Client: How does a small protein grip a surface crowded with arginine and lysine, with aromatic and aliphatic side chains in among them? That is the problem posed by this site on the protein component of ribonuclease P from Bacillota.

The target is: MQKKYRLGGRRTFSFIYARGSRASGRYMTVITCPSARRGLRIGVVAGKKVGKSVVRNKVRRRMKEIVRRFIPYMENGYNYILVASAQASGAGFAELITDMSAALTKAGKLSDKENAERAARGE

My starting minibinder is: QRFYYVRGTRGDAERLVEQNGLSEDVITFIDVDDGDDDDALVDVMFRSRAVAERLEAALRAAQ

The two are predicted to dock like this:
């Protein structure tokens, strides 16, 4: 994922975790917060409940790949944190795509759900 | 609500969190750079300053 879309900064993460709006799917929770910036930034995290470090890194990499393809369809002016749930390690790639699109749609942050999913599948 | 952060490589941070019994106190690991390997830098996020200081001390001792 390009550096310009990468969410960073301790204060930014602290604020989003404390004050962000949450929408949950089966395999992840999307936390969103308005940003003073015009674009968008995305962080993907997998906590201890997902598994050991190898499993967490695999889940993070897969979710980063999917969300990178979703960026053109996501609402600008927000910061996003995508938090993997414990079940995410057992999900197939297609299941993660469907769940991420559903969670972002529930958050009101994804336009054109069908084309976003096609982009993530490489179609 | 206050949060505390300790920076280290992913490998060292995960190992020392586990070795020092801090796993239940970690909120999450935040990517500092774009790497996913053990050498990539992360920030470890905590609710407790005392726990964060324990990890920081462990990281210093390991250097």
């Amino acid at each position: 994922m390009q550096k310009k879309y990468r969410l960073g900064g301790r204060r930014t993460f602290s604020f989003i975790y404390a004050r962000g709006s949450r929408a949950s799917g089966r395999y992840m929770t999307v936390i969103t917060c308005p940003s003073a910036r015009r674009g968008l930034r995305i962080g993907v995290v997998a906590g201890k409940k997902v598994g050991k470090s190898v499993v967490r890194n695999k889940v993070r990499r897969r979710m980063k790949e999917i969300v990178r393809r979703f960026i053109p369809y996501m609402e600008n002016g927000y910061n996003y944190i995508l938090v993997a749930s414990a079940q995410a390690s057992g999900a197939g790639f297609a299941e993660l795509i469907t769940d991420m699109s559903a969670a972002l749609t529930k958050a009101g942050k994804l336009s054109d759900k069908e084309n976003a999913e096609r982009a993530a599948r490489g179609e | 609500q206050r949060f505390y952060y300790v920076r280290g490589t992913r490998g060292d941070a995960e190992r020392l969190v586990e070795q020092n019994g801090l796993s239940e106190d970690v909120i999450t690991f935040i990517d500092v750079d774009d790497g996913d390997d053990d050498d990539a830098l992360v920030d470890v996020m905590f609710r407790s300053r005392a726990v964060a200081e324990r990890l920081e001390a462990a990281l210093r001792a390991a250097q």

Consultant: It has to accommodate both charged and nonpolar groups in a single arrangement, and the starting design has no dependable docking position. All the structures and binding effects here come from computed models of the complex, not from measurement.

Client: What does E24M do to the binder?

Consultant: Predicted binding is about the same. A loop glutamate becomes a nonpolar methionine, but neither design docks reliably, so there are no trustworthy contacts to compare. The starting design remains the baseline.

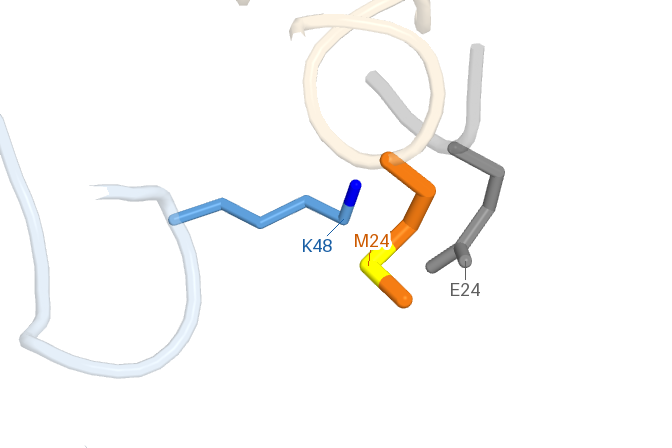
E24M near target Lys48, with the old side chain in gray, the new one in orange and target residues in blue. Dashes in these pictures mark polar contacts in a single prediction; the description keeps to bonds found in a majority of the models.

Client: And E14R + D33G?

Consultant: This variant is neither a better nor a poorer predicted binder. It reverses a charge in the first helix and removes an acid from a loop, yet its placement stays uncertain. Neither substitution is kept.

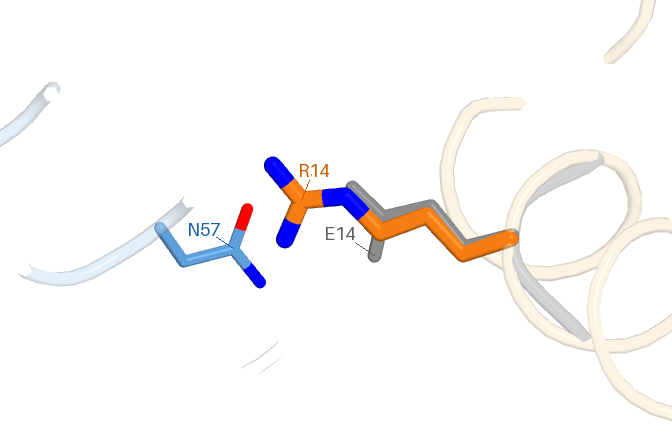
E14R near target Asn57, with the old binder laid onto the new pose.

Client: What about F29Y, in the second strand?

Consultant: It is predicted to bind better and becomes the baseline. The model now settles on a binding position, although Tyr29, which differs only by a hydroxyl, makes no consistent contact with the target. The contacts leave this gain unexplained.

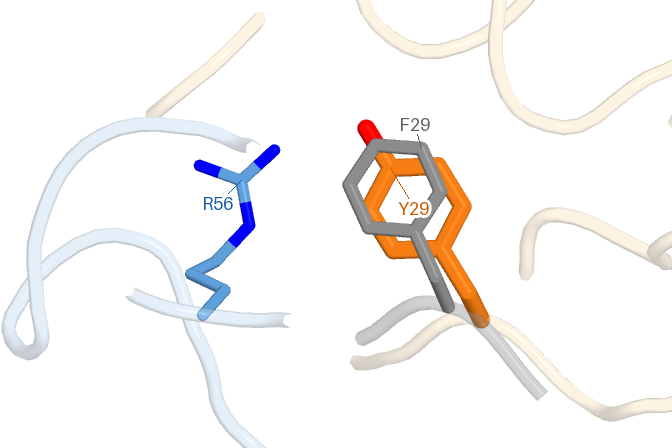
F29Y with target Arg56.

Client: How does R10D fare in the first helix?

Consultant: Predicted binding hardly changes, so the baseline stands. The binder's Arg10 sits near the like-charged target Arg60, whereas Asp10 forms salt bridges with target Arg56 and Arg60 and a hydrogen bond to Asn57. Among other shifts, though, binder Asp36 loses its salt bridges to target Arg60 and Lys64. The new pairings may simply replace the old ones.

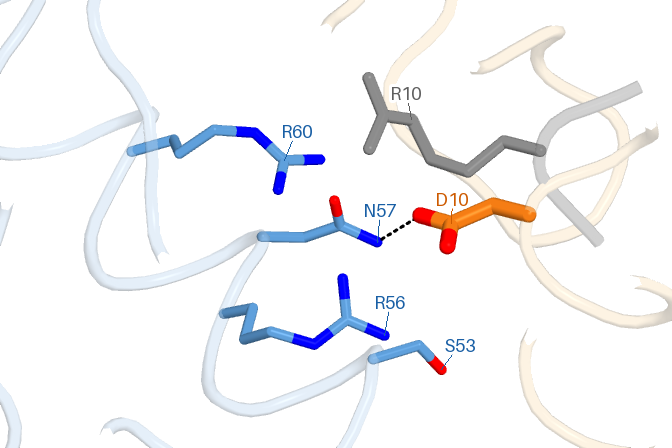
R10D with target Ser53, Arg56, Asn57 and Arg60.

Client: What happens with T28A?

Consultant: That gives a better predicted binder, and it is carried forward. In the second strand, Thr28 rests against target Tyr17 and Val45, while Ala28 touches only Val45. Binder Phe3 and Met45 now pack against Tyr17, though Met45 leaves target Phe13 and Ser14. Removing a branched, partly polar side chain may let the surrounding nonpolar groups fit more comfortably.

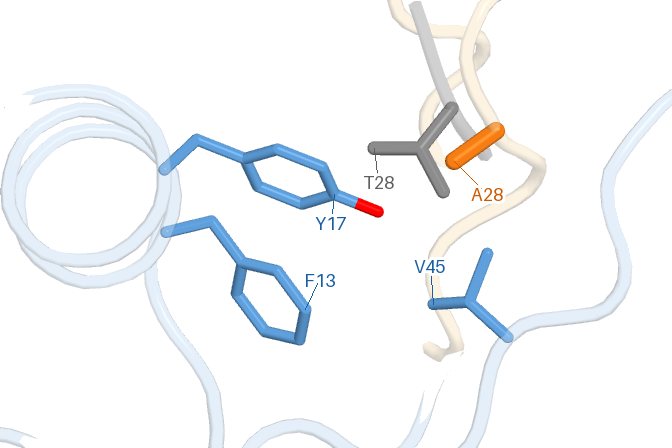
T28A with target Phe13, Tyr17 and Val45.

Client: And the loop substitution D36W?

Consultant: It is predicted to bind far worse and is dropped. Asp36 forms salt bridges with target Arg60 and Lys64, and its backbone hydrogen-bonds to Arg61. Tryptophan lies against Arg61 and Lys64 but keeps none of those polar links. Bulk is apparently a poor replacement for negative charge in this basic patch.

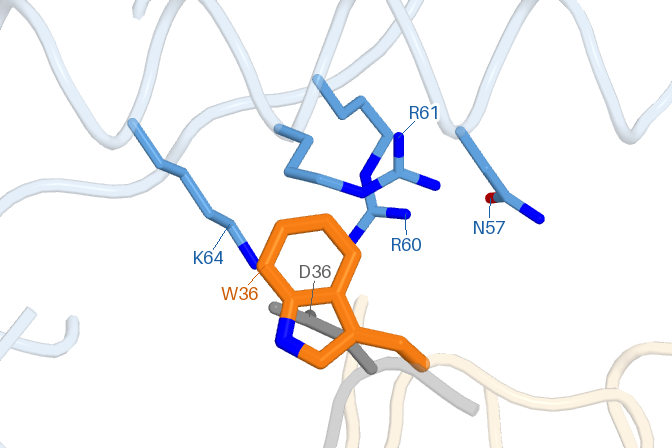
D36W with target Asn57, Arg60, Arg61 and Lys64.

Client: What does Q1R + Y5E give?

Consultant: A far poorer predicted binder, with no reliable docking position, so the baseline holds. Gln1 only grazes target Tyr17 and Ala18. Tyr5, in the first strand, packs against the target's Arg10 and hydrogen-bonds to its backbone and to Ser14. Losing the tyrosine is the likelier cause, but the two substitutions cannot be separated here.

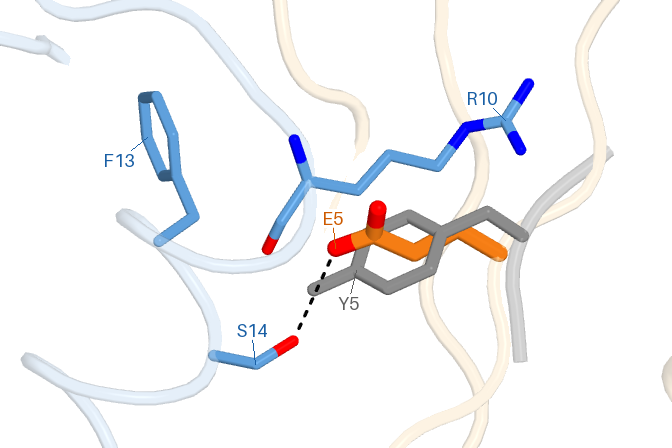
Y5E with target Arg10, Phe13 and Ser14.

Client: How about I27Y?

Consultant: This variant is predicted to bind far worse and is set aside. Ile27, in the second strand, packs against target Tyr17; with tyrosine there, the model no longer places the binder with confidence. The larger ring may not fit where the compact aliphatic side chain does.

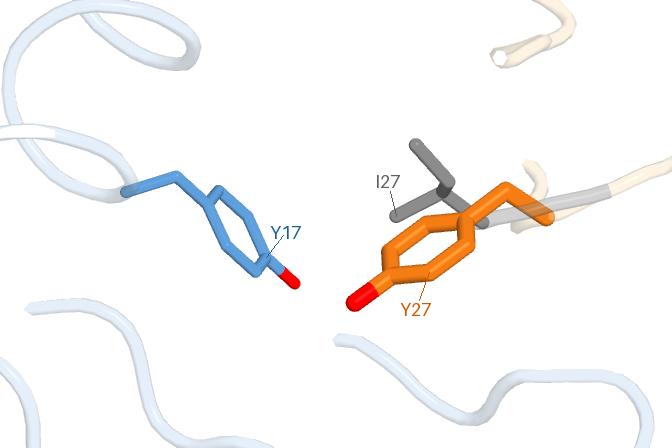
I27Y with target Tyr17.

Client: What comes of E24D + A28F?

Consultant: A far better predicted binder, which becomes the baseline. Ala28 reaches only target Val45, but Phe28 nestles among Phe13, Tyr17, Val45, Ala46, Gly47 and Val83. In the loop, Glu24 merely brushes target Lys48, whereas Asp24 hydrogen-bonds to it through the backbone. Binder Met45 also regains target Phe13, while binder Glu14 loses a salt bridge to Arg56. Burying a ring in a nonpolar hollow is a plausible source of the gain, though this variant cannot divide the credit.

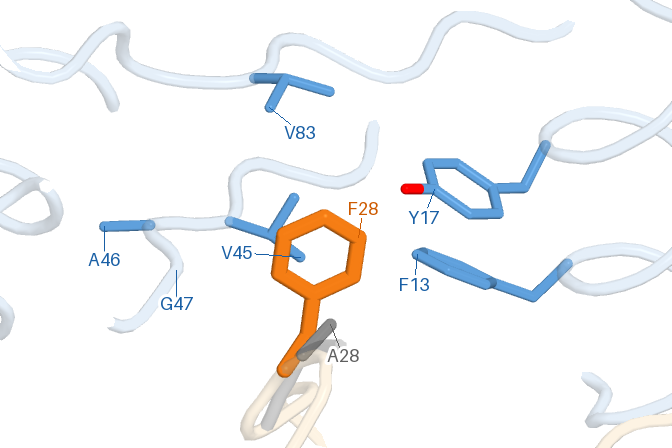
A28F with target Phe13, Tyr17, Val45, Ala46, Gly47 and Val83.

Client: What is the effect of Y29I?

Consultant: It is predicted to bind worse, so tyrosine stays. In the current baseline Tyr29 lies against target Arg56, while isoleucine only skims Arg56 and Val45. The neighbouring binder Phe28 also loses touch with target Phe13, Ala46 and Gly47. Tyrosine may both offer arginine a flat surface and help seat its neighbour.

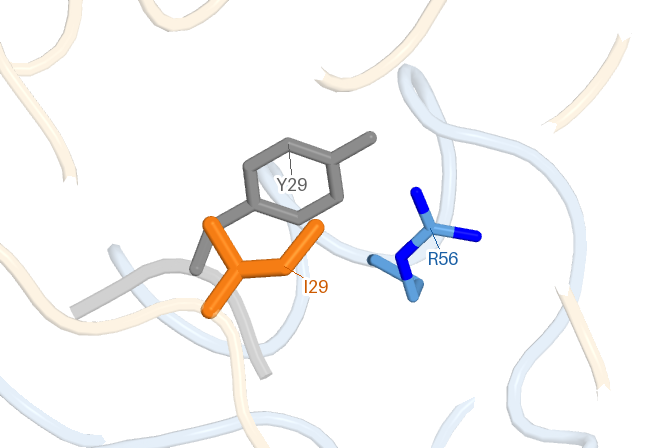
Y29I with target Arg56.

Client: And Y5F + R47E?

Consultant: Predicted binding is essentially level, and neither substitution is adopted. Phe5 still packs on the target's Arg10 but lacks the tyrosine's hydrogen bonds. In a binder loop, Arg47 has no lasting contact and Glu47 just grazes target Tyr17. Binder Glu14 gains a salt bridge to Arg56, and Phe28 shifts from target Ala46 and Gly47 toward Ile81. The ring at position 5 may matter more than its hydroxyl, unless other changes mask a loss.

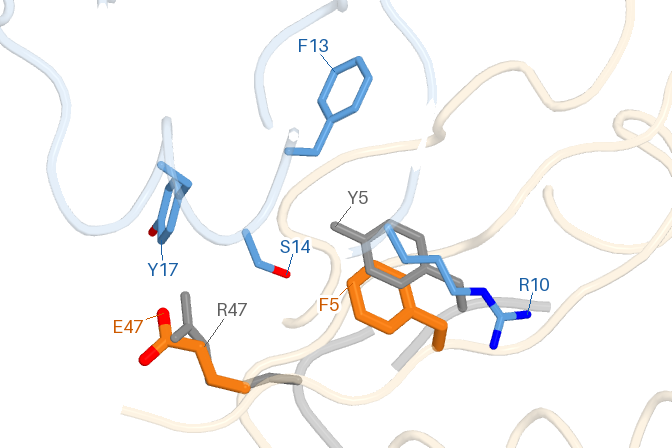
Y5F + R47E with target Arg10, Phe13, Ser14 and Tyr17.

Client: Where does F28P land?

Consultant: It is a poorer predicted binder and is not kept. Proline retains target Tyr17 and Val45 but gives up Phe13, Ala46, Gly47 and Val83, and the binder's first helix loses its hydrogen bonds to Asn57. New salt bridges from binder Glu14 and Glu18 to target Arg56 and Lys52 do not make up the difference. Since Asp24 is still present, this suggests that the Phe28 ring contributes in its own right.

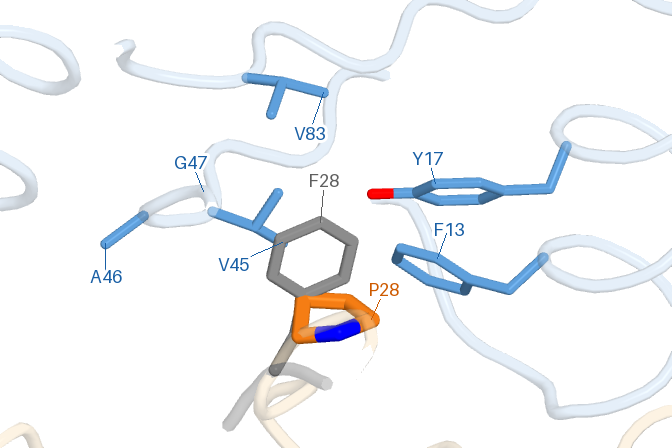
F28P with target Phe13, Tyr17, Val45, Ala46, Gly47 and Val83.

Client: What about Y29I + D37G?

Consultant: The pair is predicted to bind worse, leaving the baseline unchanged. Isoleucine again trades the tyrosine's packing on target Arg56 for glancing contact. Loop position 37 has no stable contact as either aspartate or glycine. The result resembles Y29I alone, so that substitution is probably enough to account for it.

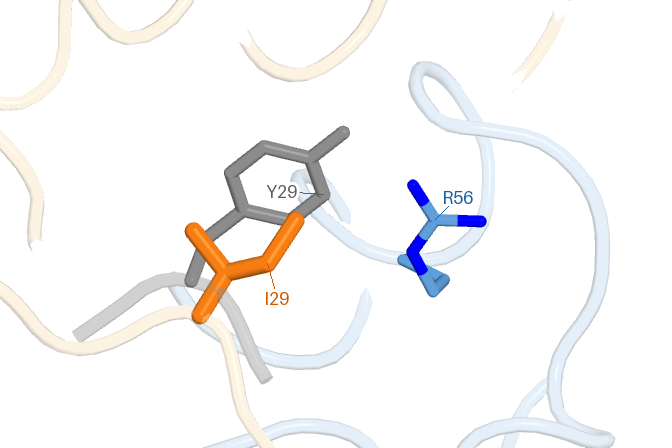
Y29I with target Arg56.

Client: And E18D + R47E?

Consultant: That variant is a poorer predicted binder, so it is discarded. Position 18, in the first helix, makes no regular contact with either acid, and Glu47 again only brushes target Tyr17. Binder Glu14 switches its hydrogen bond from target Asn57 to Ser53, and Phe28 slips off Ala46 and Gly47. A similar slip accompanies Y5F + R47E without a penalty, so the cause is unclear. Aspartate's weaker preference for helices is one possibility.

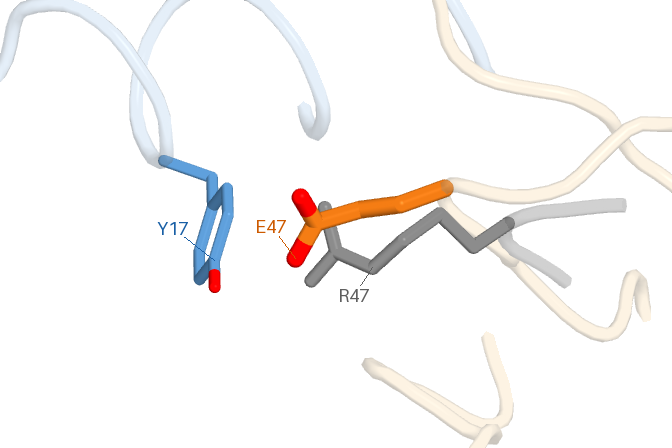
R47E with target Tyr17.

Client: How does F3N turn out?

Consultant: It is predicted to bind far worse, and Phe3 stays. This loop phenylalanine packs against target Ser14 and Tyr17. Asparagine hydrogen-bonds to Ser14 but leaves Tyr17, and binder Ile27 loses its contact with Tyr17 too. A polar link seems unable to replace the nonpolar cluster around that target ring.

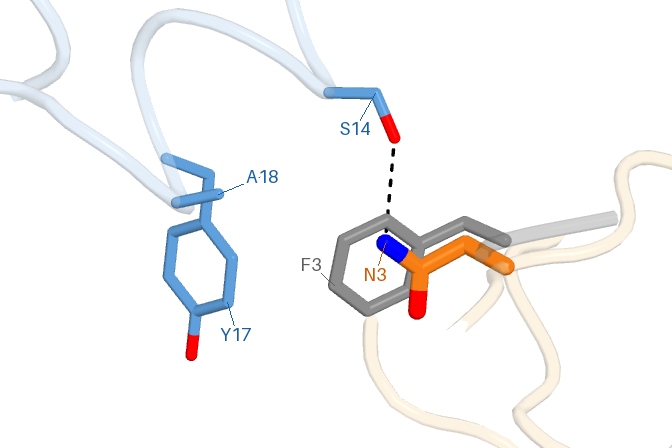
F3N with target Ser14, Tyr17 and Ala18.

Client: What does D31Y do in the second strand?

Consultant: It makes a far poorer predicted binder and is rejected. Asp31 forms salt bridges with target Arg60 and Lys64. Tyrosine instead leans on Arg60 and hydrogen-bonds to Asn57, while binder Arg10 and Glu14 lose their own bonds to Asn57. As at position 36, the basic patch appears to favor a carboxylate over an aromatic ring.

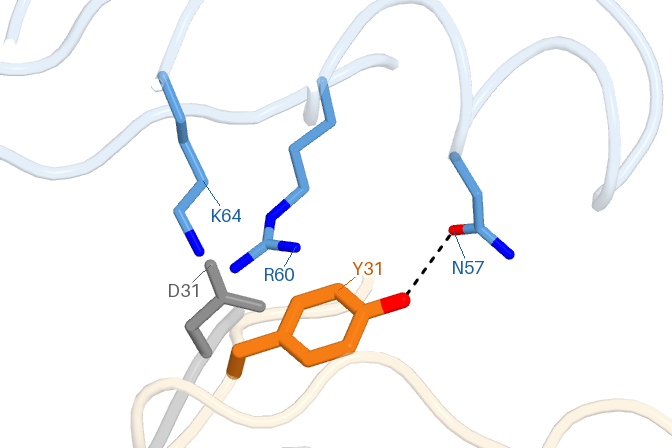
D31Y with target Asn57, Arg60 and Lys64.

Client: And Q1N?

Consultant: Predicted binding is much the same, as is the baseline. Gln1 is only in fleeting reach of target Ala18, and the shorter asparagine has no persistent contact. This terminal amide seems to contribute little.

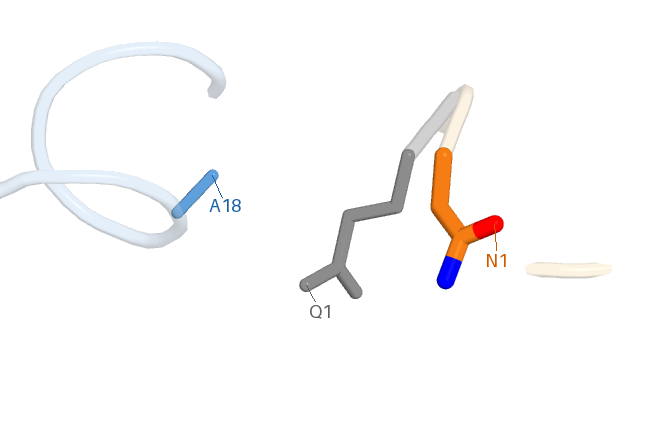
Q1N with target Ala18.

Client: What about F28I?

Consultant: It is predicted to bind far worse, so Phe28 remains. Isoleucine is nonpolar but reaches only Tyr17 and Val45 in the target's hollow. Binder Phe3 also loses target Tyr17, and binder Met45 loses Phe13. Shape seems to matter as well as hydrophobicity: isoleucine, like the original threonine, branches close to the backbone and may hinder nearby packing without filling the space.

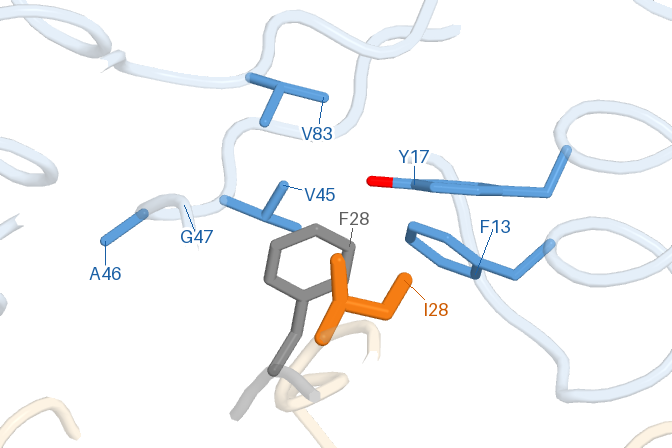
F28I with target Phe13, Tyr17, Val45, Ala46, Gly47 and Val83.

Client: Which design comes out best overall?

Consultant: The one carrying E24D + T28F + F29Y relative to the start, with position 28 passing through alanine on the way. It is a far better predicted binder than the starting design, and its interface is modelled with confidence.

Its sequence is: QRFYYVRGTRGDAERLVEQNGLSDDVIFYIDVDDGDDDDALVDVMFRSRAVAERLEAALRAAQ

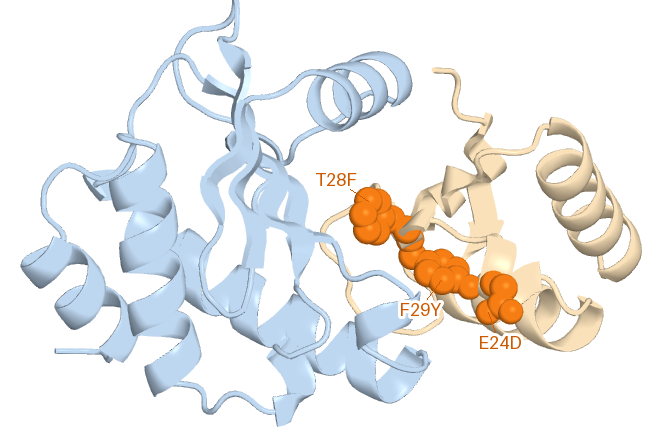
The whole final complex, with the target in pale blue, the binder in pale orange and the side chains that differ from the start as orange spheres.

Client: So what does this target want from a binder?

Consultant: The predictions favor a nonpolar centre with acids alongside. At the centre, binder Phe28 fills the hollow lined by target Phe13, Tyr17, Val45 and Val83, while binder Phe3 and the compact Ile27 cover Tyr17. Tyrosine is favored at position 29, beside target Arg56, and an aromatic ring appears to suit position 5, against the target's Arg10. Binder Asp31 and Asp36 supply negative charge to target Arg60 and Lys64. Asp24 contacts target Lys48, though its separate contribution is unknown.

The predictions argue against swapping Asp31 or Asp36 for aromatics, putting a small polar residue at position 3, enlarging position 27 to tyrosine, or replacing Phe28 with isoleucine or proline. Even on so basic a surface, an added salt bridge need not improve predicted binding when existing contacts give way.